Engineer: The target is an acyl dehydratase from Alphaproteobacteria.

Target sequence: MQVTRIAKEAYQAGLGREIGVSRWIEIDQSRIDRFADCTGDRQYIHVDPARARRGPFGTTIAHGFLTLSLIPEMARDIPQMEGVTMSVNYGMNRMRFIAPVPVGSRIRGRFALTAFDELGPRDVQTTIAVTIEIEGAPKPAVVAEWLVRRHFGDGP

Starting binder: SSLENVKKALDNLFEKYDVAYDIQYKLAKVQAEDAEKAEAKGLKPGGPDSPAQKKLKKALKKAFDKGDKAYKKYEKALEQAYKDAKKKAKKKAQ

Predicted complex (target, then binder):
Amino acid sequence: MQVTRIAKEAYQAGLGREIGVSRWIEIDQSRIDRFADCTGDRQYIHVDPARARRGPFGTTIAHGFLTLSLIPEMARDIPQMEGVTMSVNYGMNRMRFIAPVPVGSRIRGRFALTAFDELGPRDVQTTIAVTIEIEGAPKPAVVAEWLVRRHFGDGP
Amino acid sequence: SSLENVKKALDNLFEKYDVAYDIQYKLAKVQAEDAEKAEAKGLKPGGPDSPAQKKLKKALKKAFDKGDKAYKKYEKALEQAYKDAKKKAKKKAQ
């Protein structure tokens, strides 16, 4: 996977706009099962297709947190700032799980820059509005305000 | 400005979905209460919706529709911001 890099000023000029859209990611049962095993959340709506078929969603669905956890991977498709030597997944101001993600769905992230805060001469905090789309669905899976801190190395 | 429009649309998007979530939470409570009452009478779960459930389900659909409209407006705000940025870039290059 290639990472597109742009000057800090070009990135900052994107303030108020969508800065990128990720590729589609398929959410299969194997991925859901691995997440269930990793986290201990083995509720039938995620891991038992036969029972989930009779459940409220008609199929197994991804954990909301699984969908959310893919944001950093999706963000790899978005242009990065040149000169960043360290980034911190600092947190979120707010986030909501909206639509369920049925097994077999494809999802992608849409990223918009809503704040660009200078914390110091080589430190920036970006606020990124993230929506996670479900292919073919009108309702997003996730809406979030993501906070990332970026440190710039000794450079120009 | 485009930034102000996008932030306003984003705030509205969160607000509309929050209303839908509040209704969904109320519905879940009524469903649990109705299931408890049915069990006390020896009835099986999954019976017909109570009048309270029907009312909340109708309100929930309307609230989610408003959330979905707010989401579309947010998407359009982003699209407009992109168009505005292209105009500025074209003008600057002239």
């Amino acid at each position: 996977m290639q990472v597109t890099r742009i000057a800090k000023e070009a990135y900052q000029a994107g303030l108020g706009r969508e800065i990128g859209v990720s590729r589609w990611i398929e959410i299969d049962q194997s991925r859901i099962d691995r997440f269930a095993d990793c986290t201990g959340d083995r509720q039938y709506i995620h891991v038992d297709p036969a029972r989930a078929r009779r459940g409220p969603f008609g199929t197994t669905i991804a954990h909301g947190f699984l969908t959310l956890s893919l944001i950093p991977e999706m963000a790899r498709d978005i242009p990065q700032m040149e000169g960043v030597t360290m980034s911190v997944n600092y947190g979120m101001n707010r986030m909501r799980f909206i639509a369920p993600v049925p097994v077999g769905s494809r999802i992608r992230g849409r990223f918009a820059l809503t704040a660009f805060d200078e914390l110091g001469p080589r430190d920036v905090q970006t606020t990124i509005a993230v929506t996670i789309e479900i292919e073919g669905a009108p309702k997003p899976a996730v809406v979030a305000e993501w906070l990332v801190r970026r440190h710039f190395g000794d450079g120009p | 400005s485009s930034l102000e429009n996008v932030k306003k649309a984003l705030d509205n998007l969160f607000e509309k979905y929050d209303v839908a979530y509040d209704i969904q939470y109320k519905l879940a409570k009524v469903q649990a209460e109705d299931a408890e009452k049915a069990e006390a009478k020896g009835l099986k779960p999954g019976g017909p919706d109570s009048p309270a459930q029907k009312k909340l389900k109708k309100a929930l659909k309307k609230a989610f529709d408003k959330g979905d409209k707010a989401y579309k407006k947010y998407e359009k705000a982003l699209e407009q911001a992109y168009k505005d940025a292209k105009k500025k870039a074209k003008k600057k290059a002239q």

All structures and binding outcomes here are computed rather than measured.

The first trial is p.Val6Lys/p.Tyr74Lys, on binder helices 1 and 2 respectively. How does it compare with the start, our reference?

Analyst: It is predicted to weaken binding greatly. Val6 grazes the target's Gly16 and Thr114, while Tyr74 grazes its Ala112, Ala129 and Thr131. The variant cannot be placed reliably. Lysines may be costly beside these uncharged residues, but neither swap can be blamed individually.

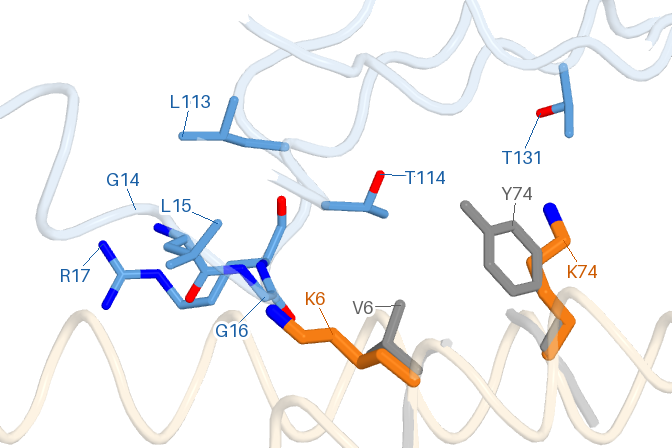
p.Val6Lys/p.Tyr74Lys overlaid on the reference pose, with old side chains gray, new ones orange and target residues, including Gly16, Thr114 and Thr131, blue. In every panel, a dashed line is a polar contact in that particular model; some don't hold up in repeat predictions, and the text doesn't count them.

Engineer: What about p.Phe14Val, on helix 1?

Analyst: The modelled interface deteriorates sharply. Phe14 lies against the target's strand residues Arg94, Met95, Arg96, Val143 and Ala144, and with valine no dependable binding arrangement emerges. Valine is also hydrophobic, but probably too short to cover this patch. Phe14 stays.

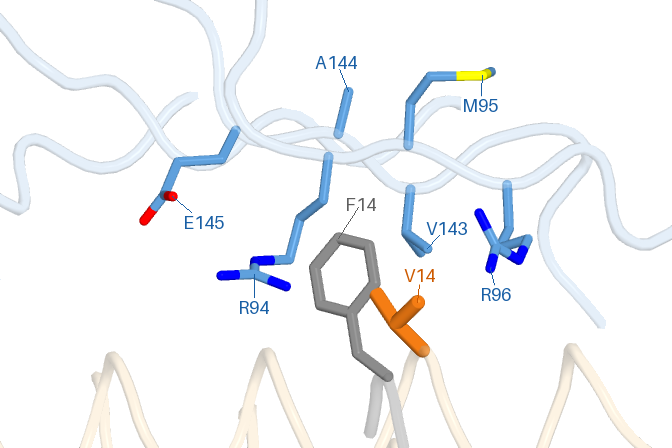
p.Phe14Val with target residues Arg94 to Arg96 and Val143 to Glu145.

Engineer: Next is p.Tyr17Gln/p.Tyr71Thr, one swap on each helix.

Analyst: That pair is far inferior by the score. Tyr17 rests against the target's Ile98 and Pro140, and Tyr71 against its Thr131 and Pro140. Aromatic rings often stack well on proline, which smaller polar side chains may fail to do. The variant's placement is uncertain, and the two effects cannot be separated.

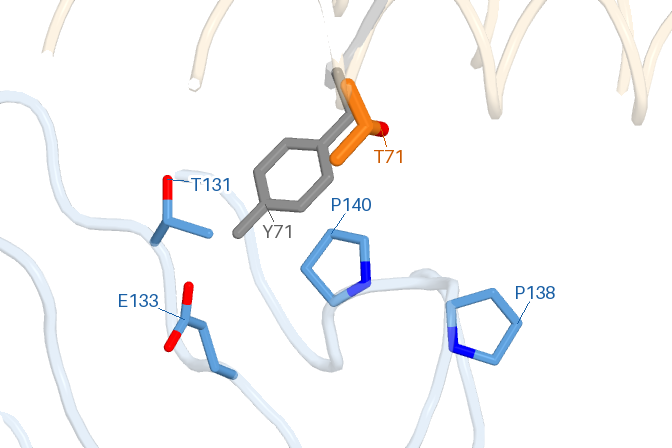
p.Tyr71Thr with target Thr131, Glu133, Pro138 and Pro140.

Engineer: How does p.Leu3Trp fare, near the start of helix 1?

Analyst: It is predicted to destabilize the complex severely. Leu3 nestles against the target's loop residues Leu15 and Gly16 and strand residue Thr114. There is no trustworthy pose for the variant, so I can only infer that a large, rigid ring fits poorly there.

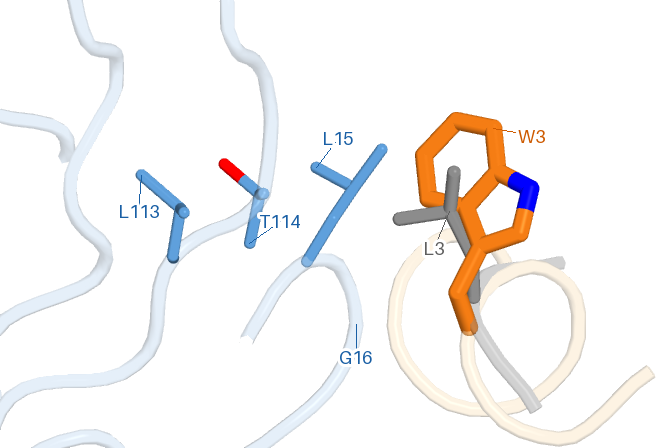
p.Leu3Trp with target Leu15, Gly16, Leu113 and Thr114.

Engineer: And p.Phe14Tyr/p.Asp18Trp, a turn apart on helix 1?

Analyst: Binding is predicted to weaken, so the start remains the reference. One swap adds a hydroxyl to the ring lying on the target's strands, and the other removes a salt bridge to target Arg96. The new contacts are uncertain. Burying the hydroxyl, losing the charge or adding bulk could each contribute.

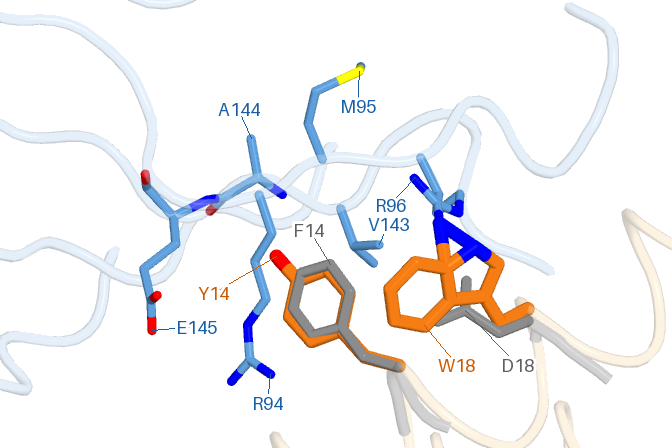
p.Phe14Tyr/p.Asp18Trp with target Arg94, Met95, Arg96 and Val143.

Engineer: What does p.Asp11Gln do on the same helix?

Analyst: Predicted binding is essentially unchanged, and the swap is not kept. Asp11 forms a salt bridge with target Arg94, whereas glutamine makes a hydrogen bond to it. A neutral polar partner appears sufficient for that arginine.

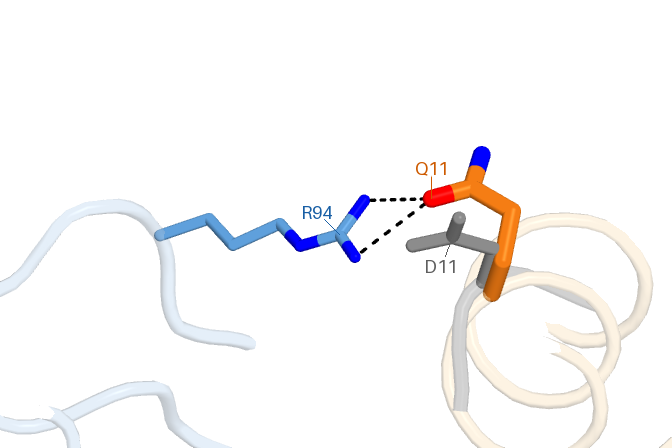
p.Asp11Gln with target Arg94.

Engineer: And next door, p.Leu10Ile?

Analyst: It is about level by the score. Leu10 sits against target Ala129 and Glu145. Isoleucine only skims those and Arg94, while binder Asp11 now lies near the similarly charged target Glu145. These contacts look less favorable, so they don't explain the tie. Leucine stays.

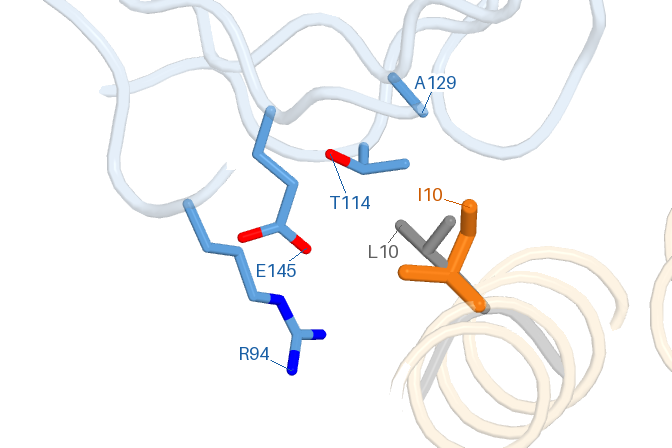
p.Leu10Ile with target Arg94, Thr114, Ala129 and Glu145.

Engineer: The next trial changes both helices, with p.Leu3Tyr/p.Ala81Trp.

Analyst: The modelled interface deteriorates greatly. The swaps replace the leucine beside target Leu15, Gly16 and Thr114 and the small alanine against target Arg17, and the variant finds no convincing position. Trouble with a ring at binder position 3 would match p.Leu3Trp, although Trp81 could also crowd the loop.

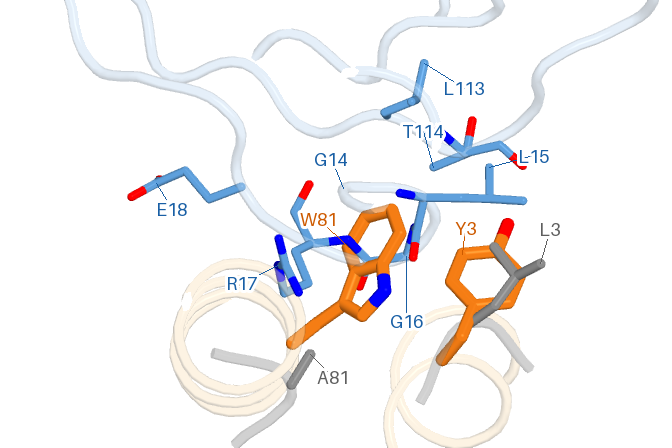
p.Leu3Tyr/p.Ala81Trp overlaid on the reference pose, with target Gly14 to Glu18, Leu113 and Thr114.

Engineer: What about p.Glu75Leu, on helix 2?

Analyst: It is predicted to strengthen binding and becomes the reference. Glu75 puts a negative charge near target Glu133, whereas the neutral leucine just brushes that residue and target Arg110. Binder Tyr71 also gains hydrogen bonds to target Thr131 and Glu133. The benefit probably comes more from relieving repulsion and letting Tyr71 settle than from leucine's own contacts.

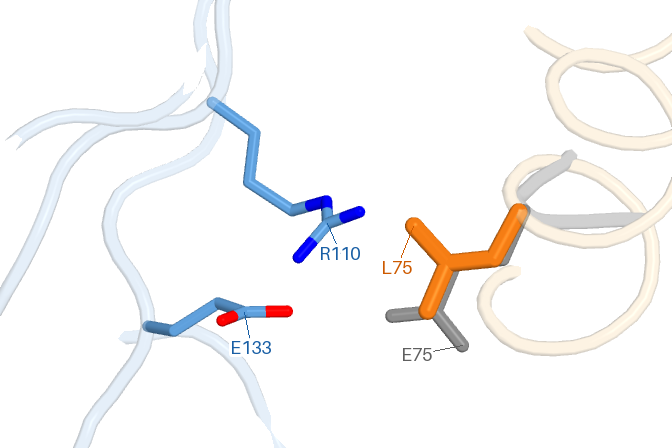
p.Glu75Leu with target Arg110 and Glu133.

Engineer: With Leu75 in place, how does p.Asp68Ser/p.Tyr82Glu do on that helix?

Analyst: The modelled interface holds about steady, so the pair is not adopted. Asp68 lies against target Lys139 and forms a salt bridge with it, while serine only grazes Lys139 and neighboring Pro138. Meanwhile, Glu82 turns tyrosine's faint contact with target Arg17 into a salt bridge. Binder Tyr71 and Leu75 also settle against target Glu133 and Arg110, respectively. Gains and losses may cancel.

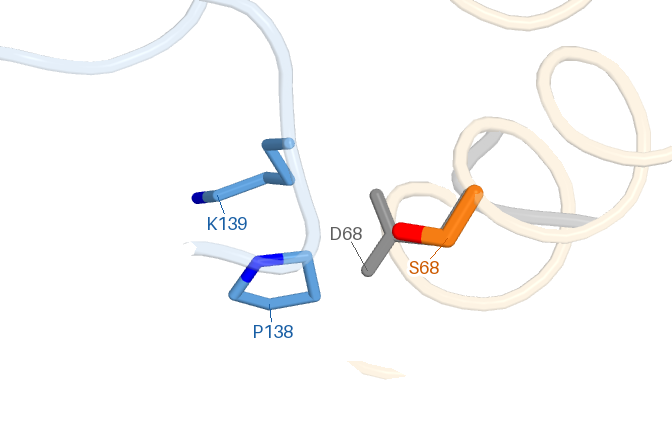
p.Asp68Ser with target Pro138 and Lys139.

Engineer: Next comes p.Phe14Gln/p.Ala81Asp, spanning both helices.

Analyst: This variant is far inferior by the score. Asp81 keeps alanine's contact with target Arg17 and adds a salt bridge. Gln14 still meets target Arg94 and Val143, but loses the ring's packing against Met95, Arg96 and Ala144. Given p.Phe14Val, losing the ring is the likelier cause, though this trial doesn't isolate it.

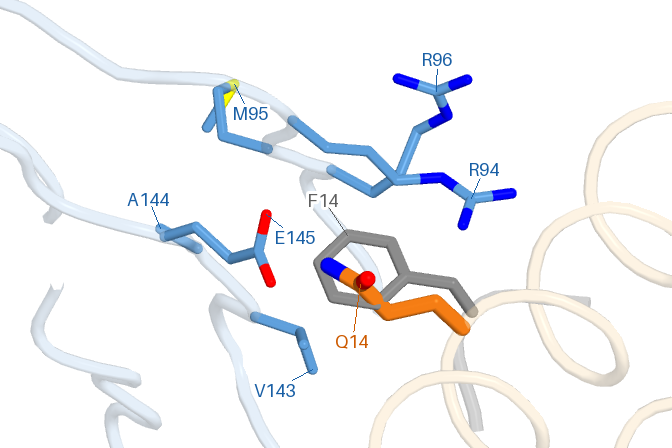
p.Phe14Gln with target Arg94 to Arg96 and Val143 to Glu145.

Engineer: And p.Tyr82Glu/p.Ala85Trp, toward the end of helix 2?

Analyst: Together they are predicted to stabilize the complex, and both join Leu75 in the reference. Glu82 again replaces a light touch on target Arg17 with a salt bridge, and Trp85 lies against that arginine as alanine did. Binder Ala81 loses its packing there, while Tyr71 and Leu75 again close in on target Glu133 and Arg110. An acid and a broad ring plausibly suit arginine's flat, charged tip, but neither swap earns the credit alone.

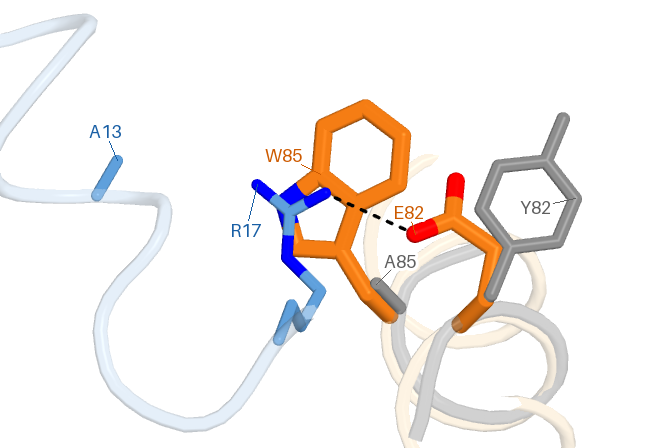
p.Tyr82Glu/p.Ala85Trp with target Ala13 and Arg17.

Engineer: What does p.Asp68Ser do by itself on this reference?

Analyst: It is predicted to weaken binding, so Asp68 stays. Serine gives up the salt bridge and close fit with target Lys139, barely reaching it or Pro138, and binder Tyr17 also loses its packing against that lysine. This supports the idea that Glu82 offsets a cost when the two swaps are paired.

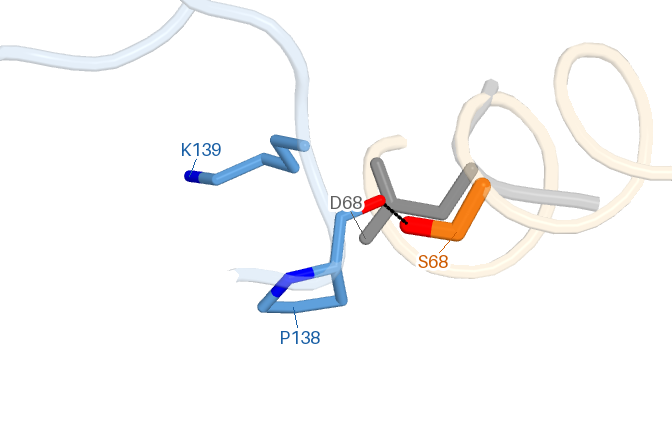
p.Asp68Ser beside target Pro138 and Lys139.

Engineer: Back on helix 1, what about p.Tyr21Leu?

Analyst: The modelled interface improves, and Leu21 enters the reference. Tyrosine leans on target Phe97 and hydrogen-bonds to its backbone, whereas leucine rests against target Arg96. It may fit well along arginine's nonpolar stem, but the contacts don't fully explain why that outweighs a lost hydrogen bond.

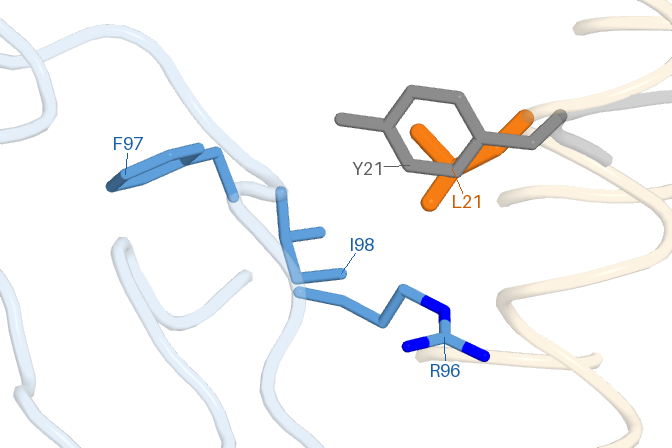
p.Tyr21Leu with target Arg96, Phe97 and Ile98.

Engineer: How does p.Leu3Arg compare?

Analyst: Predicted binding hardly moves, and Leu3 is retained. Arginine keeps the packing against target Leu15 and Gly16 but not Thr114, and binder Lys7 now sits near the likewise positive target Arg94. Set beside the tryptophan and tyrosine variants, this suggests that the site accepts a flexible chain, even a charged one, more readily than a rigid ring.

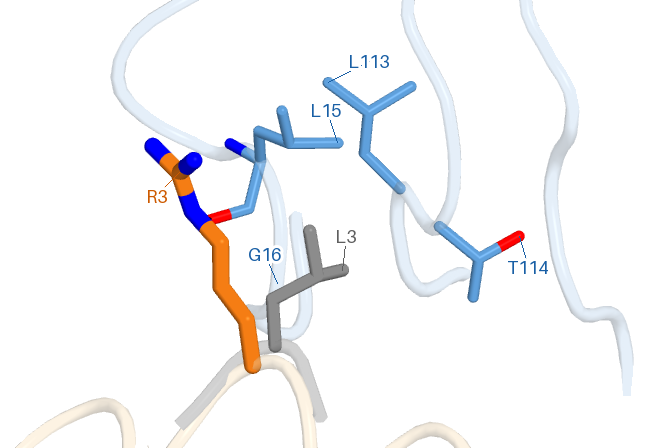
p.Leu3Arg with target Leu15, Gly16, Leu113 and Thr114.

Engineer: Which design is best overall?

Analyst: The one carrying p.Tyr21Leu/p.Glu75Leu/p.Tyr82Glu/p.Ala85Trp. It is far superior to the start by the score, and its interface is predicted with confidence.

Final binder: SSLENVKKALDNLFEKYDVALDIQYKLAKVQAEDAEKAEAKGLKPGGPDSPAQKKLKKALKKAFDKGDKAYKKYLKALEQAEKDWKKKAKKKAQ

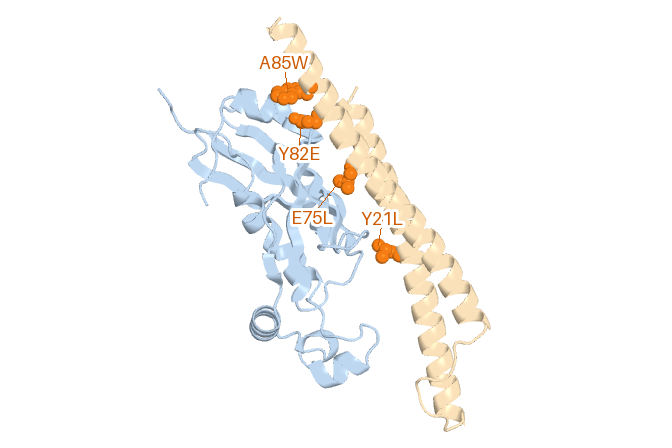
The whole final complex, with the target pale blue, the binder pale orange and side chains that differ from the start as orange spheres.

Engineer: So what does this target want from a binder?

Analyst: On helix 1, the predictions favor phenylalanine at position 14, spread across the target's strands, and leucine at 21 beside target Arg96. Position 3 takes leucine or arginine, position 10 leucine or isoleucine, and position 11 an acid or amide facing target Arg94. The best design also keeps Asp18 paired with target Arg96, and Tyr17 and Tyr71 around target Pro140, though evidence for these comes only from combined swaps.

On helix 2, the predictions favor matching the target's charges: Asp68 for its Lys139, neutral Leu75 near its Glu133, and Glu82 together with Trp85 for its Arg17.

They argue against smaller or polar replacements for binder Phe14, bulky rings at position 3, an acid at 75, losing the acid at 68, and lysines placed together at 6 and 74.